# Interface mutations in a minibinder against a bacterial retropepsin domain-containing protein

The target is a bacterial retropepsin domain-containing protein.

Target sequence: MTRPLVEVEIEGKKLNAVLDTGAWRSYIRAELAKEFPKVPVQPFEVKLGGETFGVREGRLLCGFIKDTEGRAYQIGNVVYPVSDLGEENGKRIDLLFGAVILEDWGTVIDESTIPPRVDYYRLRKGELTEL

Starting minibinder: MPEEIYEEIRAEAEEELREEAKADGFTDEEIEEMLRLFRNFMSRYVYPEDYRGYTTEEIRESFGMVAKAGIRMARERIELRREEQ

Computed backbone of the complex, before any changes:
């Protein structure tokens, strides 16, 4: 099953993100994490793609995410650094968004098309005022 | 101690936001909305009580980077609203 790839833009840089409803939390490739504010988290271990990662910090990700209609929405969310997120469709994954953040955005993934259509219902319906 | 560092950094960031936005030609109304957005951002992502156990240097780095992100996010929000009109 192919996880949807979406674009995240941070200060003009484009990153590859996957939407992964099978993951609980959201992650950033550690090479990118130092660009973002470190915030406290309770440490935990997580298994991603058969590898176990220890997480001791969160990073505040601030940028824009695009839906499949090309509309961009401002986002601010805490993500967790891990050394590697692998690849999807031959592209190296920079970000993985799991169920907690996807639900916060009101994410709808319509798999009736190839590629799937993606909408961020709560971001679209005026969550912009919550900044 | 983290609470005092937070208030120092937040206040400095608000002054910086106001000065930069004024210099770039934003209206007083737009600047006040940027400040409101910035304050909401900081309150949403910074809980000084959670930084117990961090060194002063780590606290200042984190709060400084969050504040810088908050200024950028607030300004971007106003710029986005301008483009939607």

All structures and effects described here are computational predictions, and none has been confirmed by experiment.

## Helix 3 beside the target's Phe64 and Gln74

The first trial makes Arg77→His in binder helix 3, where arginine hydrogen-bonds to target Gln74 and rests against Leu131. The mutation is expected to reduce affinity relative to the parent, the best design so far. Histidine keeps the hydrogen bond but not the Leu131 contact, and binder Arg44 loses its bond to the target's Glu130 backbone. A ring may fit this site awkwardly.

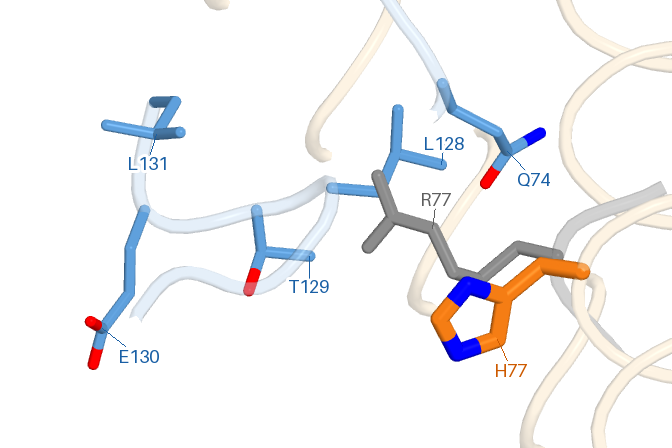
Arg77→His near target Gln74 and Leu131, with the old side chain gray, the new one orange and target residues blue. In every panel, a dashed line is a polar contact in that particular model; only those that persist from model to model count as bonds in the text.

Glu76→Asn changes the neighbouring binder residue, which lies against target Phe64. The predicted effect is strongly negative. Asparagine only grazes Phe64 and Gln74, and binder Leu37, Arg72 and Arg77 each lose a contact. The shorter side chain probably cannot reach far enough to cover the aromatic ring.

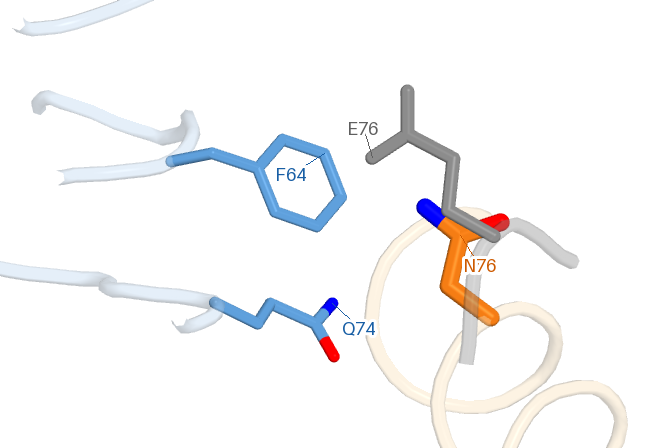
Glu76→Asn with target Phe64 and Gln74.

Arg77→Ala truncates the side chain that meets target Gln74 and Leu131. This is predicted to be tolerated, without a gain, so the parent stays. Alanine hardly reaches Gln74, suggesting that arginine's contacts are dispensable in this parent and that histidine carries a cost of its own.

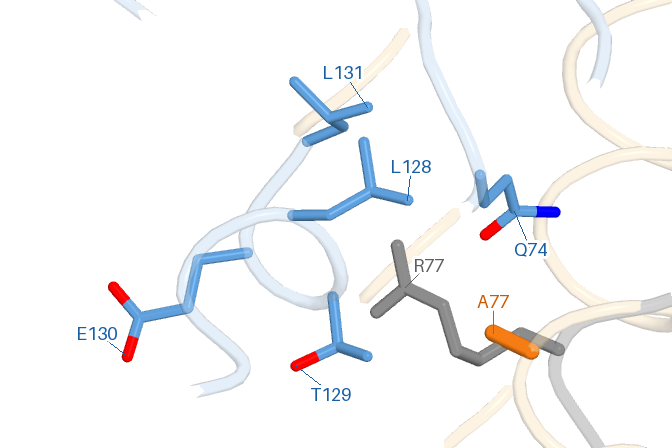
Arg77→Ala with target Gln74 and Leu128 through Leu131.

Leu80→Ile alters a binder residue with no consistent target contact. Predicted affinity is essentially unchanged, and leucine is retained. Isoleucine does reach target Phe64, but this contact apparently adds little.

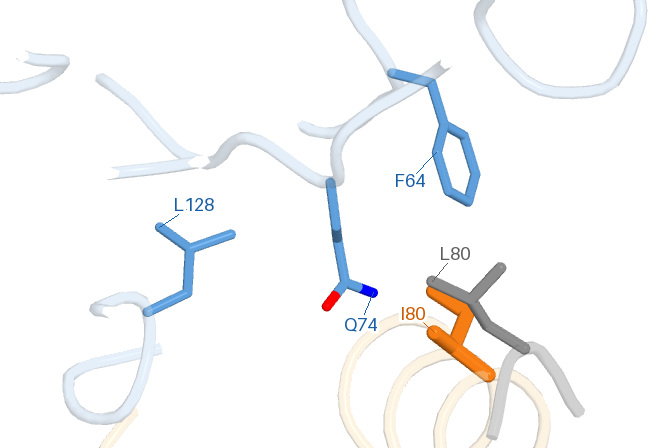
Leu80→Ile with target Phe64, Gln74 and Leu128.

## Helix 2, the loop and helix 3

In Tyr54→Leu + Arg72→Lys, the binder's loop tyrosine starts against target Pro40, while the arginine forms a salt bridge with target Glu11 and a hydrogen bond to the Cys62 backbone. The pair is predicted to be severely damaging. The binder shifts to a different pose, with Leu54 against target Val41 and Lys72 disengaged. Lysine keeps the charge but lacks arginine's reach and spread of donors, although either mutation could be responsible.

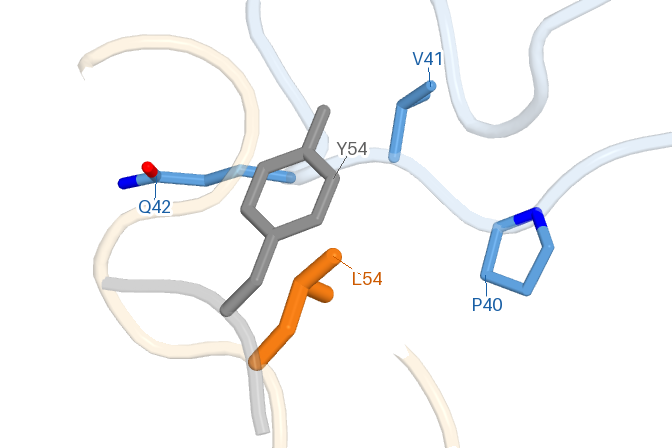
Tyr54→Leu near target Pro40, Val41 and Gln42, with the old binder laid onto the new pose.

Arg44→Glu + Ala69→Gly replaces a helix 2 arginine bonded to the target's Glu130 backbone and a helix 3 alanine that brushes target Pro37 and Cys62. The combination is expected to reduce affinity greatly. No reliable binding pose emerges, so contacts cannot explain the loss. Repulsion from Glu130 and loosening of the helix by glycine are both plausible.

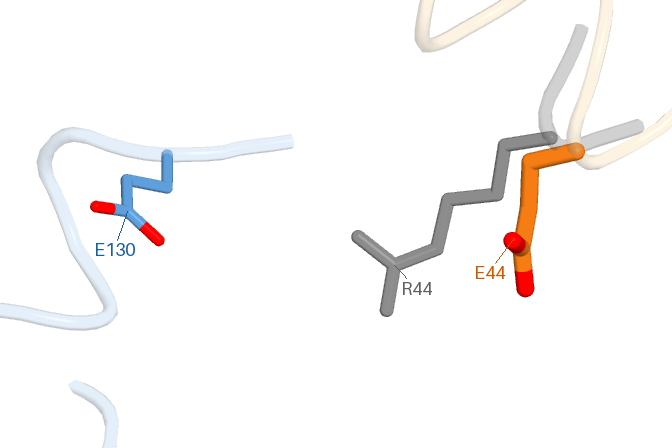
Arg44→Glu with target Glu130.

Phe41→Ile + Arg77→Tyr changes a helix 2 ring seated against target Leu60, Cys62 and Leu131, along with the arginine beside Gln74 and Leu131. A large negative effect is predicted. Isoleucine makes no lasting contact, tyrosine only skims Gln74, and binder Arg44, Met65 and Arg72 lose contacts. The smaller, branched residue may leave the hydrophobic patch unfilled, but this trial alone cannot apportion the loss.

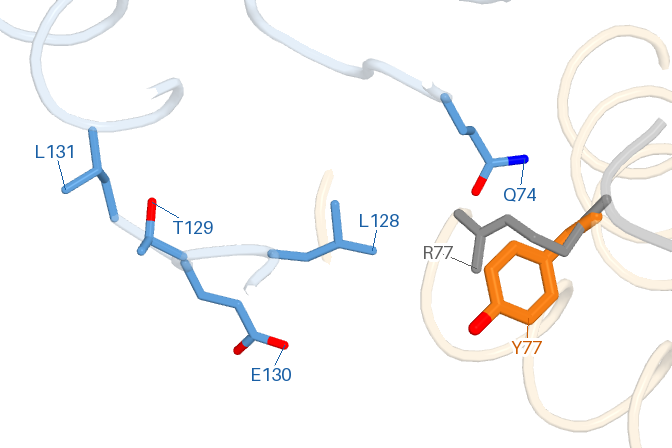
Arg77→Tyr from the double mutant, with target Gln74 and Leu131.

## Along helix 3, from target Pro37 to Leu131

Met65→Leu replaces a binder residue lying against target Phe36 and Pro37. The mutation is predicted to be damaging. Leucine keeps only Pro37, and binder Arg72 no longer rests on target Glu11. These losses need not be the cause, since a bulky, branched hydrophobic group may simply suit the site poorly.

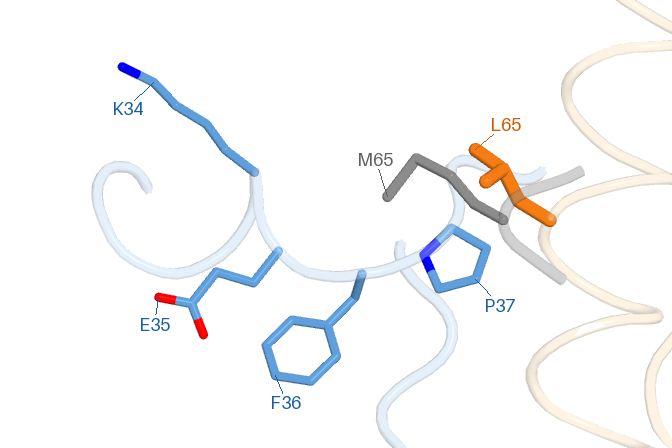
Met65→Leu with target Lys34 through Pro37.

Arg77→His + Leu80→Phe revisits the arginine touching target Gln74 and Leu131 and enlarges the unengaged leucine. The predicted effect is negative. Histidine bonds to Gln74 and meets target Thr129, phenylalanine just brushes target Ala72, and binder Leu37 and Arg44 lose contacts. The result resembles that of histidine alone, with no evident rescue by phenylalanine.

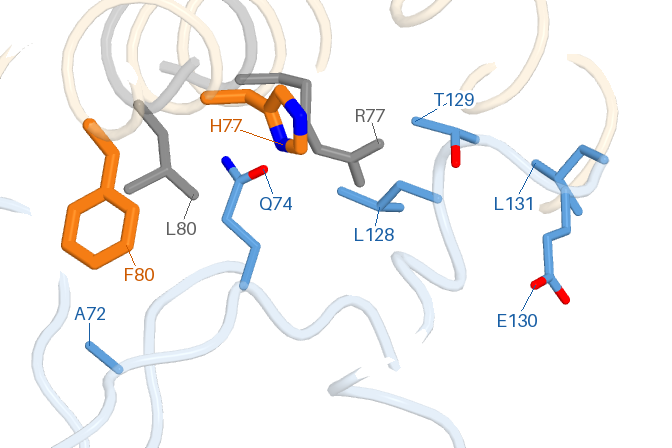
Arg77→His + Leu80→Phe with target Ala72, Gln74, Thr129 and Leu131.

Arg77→Tyr, now alone, again replaces the partner of target Gln74 and Leu131. It is expected to reduce affinity. Tyrosine scarcely meets Gln74, and binder Leu37, Arg44 and Met73 lose contacts with target Glu130 or Leu131, as though the ring disturbs that end of the chain. The predicted loss is milder than with Phe41→Ile included, which implies that binder Phe41 matters.

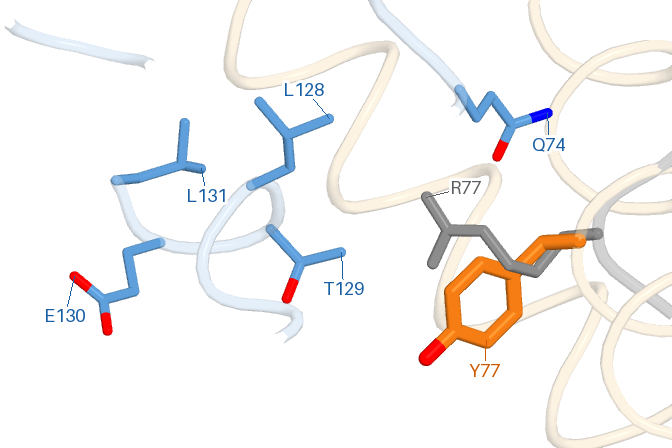
Arg77→Tyr with target Gln74, Glu130 and Leu131.

Met65→Asp puts a short acid in place of the methionine against target Phe36 and Pro37. This is predicted to be advantageous, and the variant becomes the parent. Like leucine, aspartate keeps only Pro37, and binder Arg44 and Arg72 each lose a contact, so contacts do not explain the gain. A polar group may be better solvated here, or attracted to target Lys34 or Lys38, though no salt bridge is modelled.

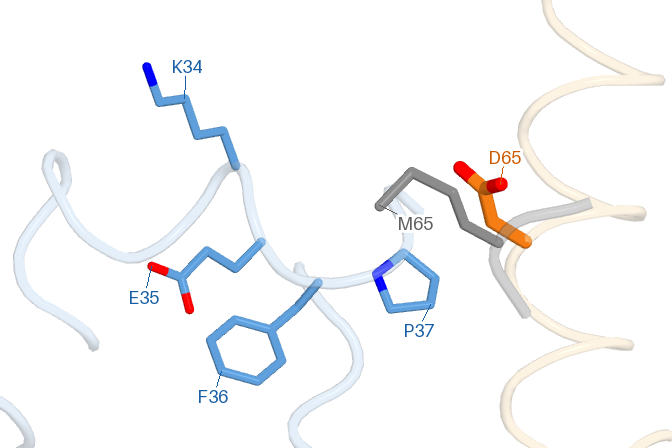
Met65→Asp with target Lys34, Phe36 and Pro37.

On the Asp65 parent, Met73→Glu changes a residue that sits against target Cys62, Gln74 and Leu131 and bonds to Gln74 through its own backbone. The predicted effect is negative. Glutamate adds a side-chain bond to Gln74 but gives up Leu131, while binder Glu76 loses the bond it makes to Gln74 in this parent. Placing a charge in this largely nonpolar patch is probably costly.

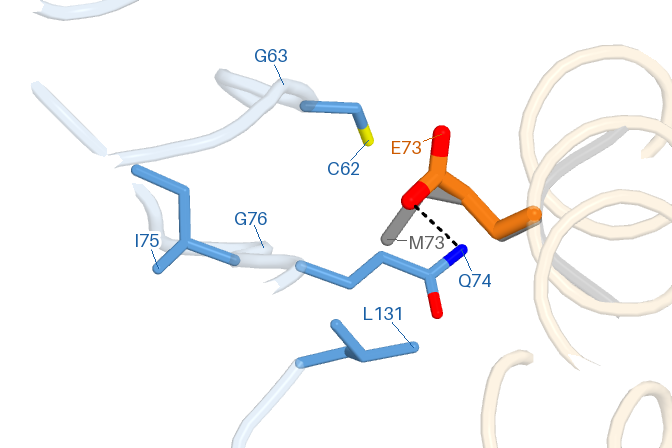
Met73→Glu with target Cys62, Gln74 and Leu131.

Glu76→Leu replaces the glutamate that covers target Phe64 and bonds to Gln74. It is expected to reduce affinity sharply. Leucine keeps Phe64 but cannot form the hydrogen bond. Binder Met73 gains target Gly63, while binder Phe41, Arg44 and Val66 lose contacts. Taken with asparagine, this suggests that the position needs both length and a polar, perhaps acidic, tip.

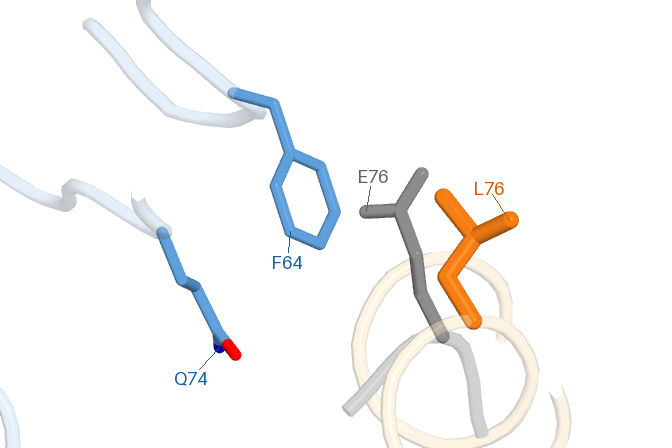
Glu76→Leu with target Phe64 and Gln74.

Arg77→His is repeated on this parent, whose arginine touches target Gln74, Leu128 and Leu131 and bonds to Gln74 and the Glu127 and Glu130 backbones. The mutation is again predicted to be damaging. Histidine retains only a glancing contact with Gln74, presumably being too short and rigid for that network.

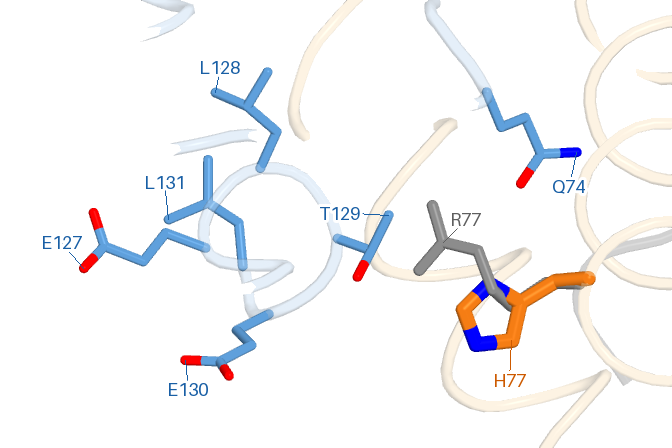
Arg77→His with target Gln74 and Glu127 through Leu131.

Arg36→Glu + Asp65→Met reverses the charge of a helix 2 residue bonded to the target's Thr129 backbone and restores methionine where aspartate meets target Pro37. The pair is expected to reduce affinity. Binder Glu36 is disengaged, while Met65 regains target Phe36 and binder Arg72 again rests on target Glu11. The earlier single mutation suggests that losing Asp65 contributes, leaving the share of Glu36 unresolved.

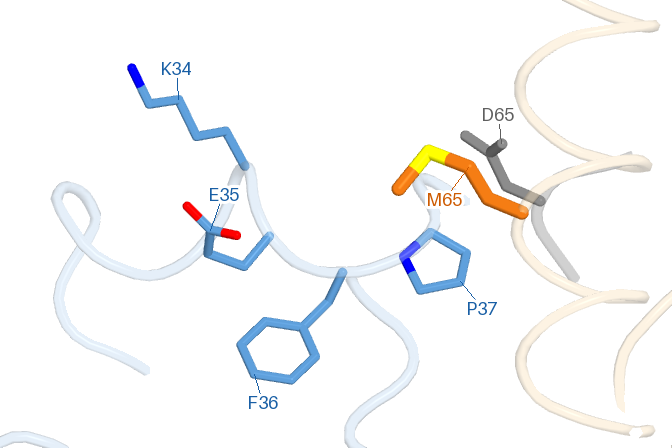
Asp65→Met with target Phe36 and Pro37.

## The binder loop over target Pro40

Tyr51→Trp enlarges a binder ring lying on target Pro40. A negative effect is predicted. Tryptophan still meets only Pro40, while binder Ser62 and Met73 gain contacts and Phe41 and Arg77 lose some. The extra bulk may nudge the helices out of their preferred seating.

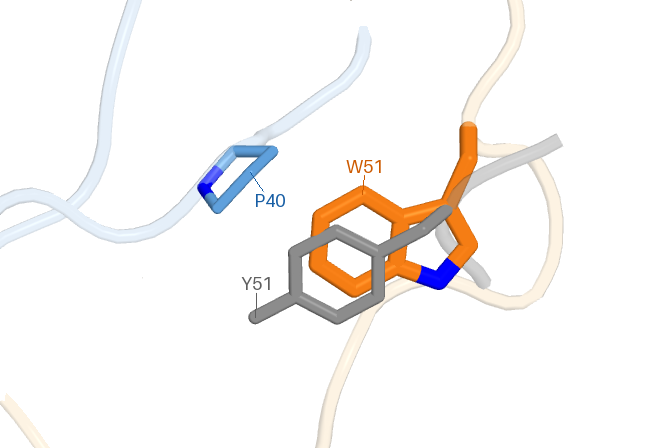
Tyr51→Trp beside target Pro40, with the old binder laid onto the new pose.

Tyr54→Trp + Ala69→Thr enlarges the other tyrosine on target Pro40 and the helix 3 alanine that brushes Pro37 and Cys62. The pair is expected to enhance affinity, and both mutations are kept. Tryptophan spans target Lys38, Val39 and Pro40, and threonine settles against Cys62. Binder Arg72 recovers contact with target Glu11 and its bond to the Cys62 backbone, and binder Arg77 bonds to the target's Thr129 backbone. Fuller surface coverage probably helps, but neither mutation is tested alone.

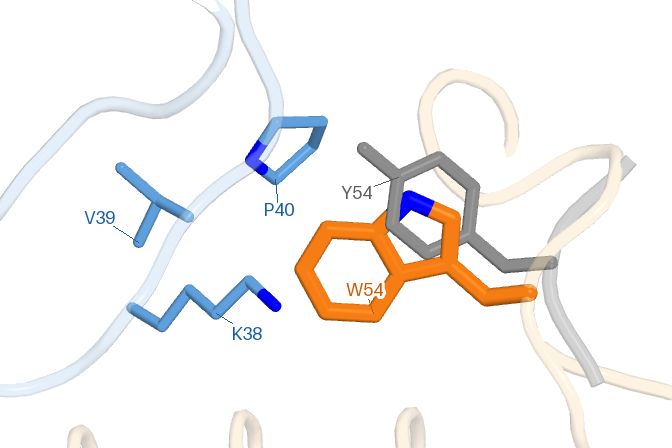
Tyr54→Trp with target Lys38, Val39 and Pro40.

## The interface as a whole

The best design carries Tyr54→Trp + Met65→Asp + Ala69→Thr. Its interface is modelled with confidence, and the mutations together are expected to enhance affinity greatly over the start.

Final minibinder: MPEEIYEEIRAEAEEELREEAKADGFTDEEIEEMLRLFRNFMSRYVYPEDYRGWTTEEIRESFGDVAKTGIRMARERIELRREEQ

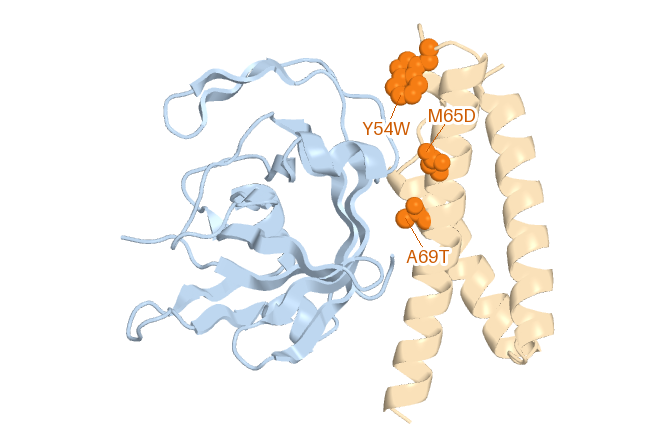
The final complex, with the target pale blue, the binder pale orange and binder Trp54, Asp65 and Thr69 as orange spheres.

The predictions favor a nonpolar centre, with binder Phe41 and Met73 covering the target's Leu60, Cys62 and Leu131 patch. Binder Tyr45 and Val66 also meet Leu60 but are untested. Around this centre, the predictions favor long polar side chains, most clearly binder Glu76 against target Phe64 and Gln74. Binder arginines 36, 44 and 72 appear worth keeping, although they are changed only in pairs. At position 77, arginine suits the site and alanine is tolerated in the starting design.

Along target Pro37 to Pro40, the predictions favor binder Tyr51 and a small acidic residue at 65, with Trp54 accompanied by Thr69 against target Cys62. They disfavor rings at binder position 77, tryptophan at 51, leucine at 65, isoleucine at 41, an acid at 73, and a shortened or nonpolar side chain at 76.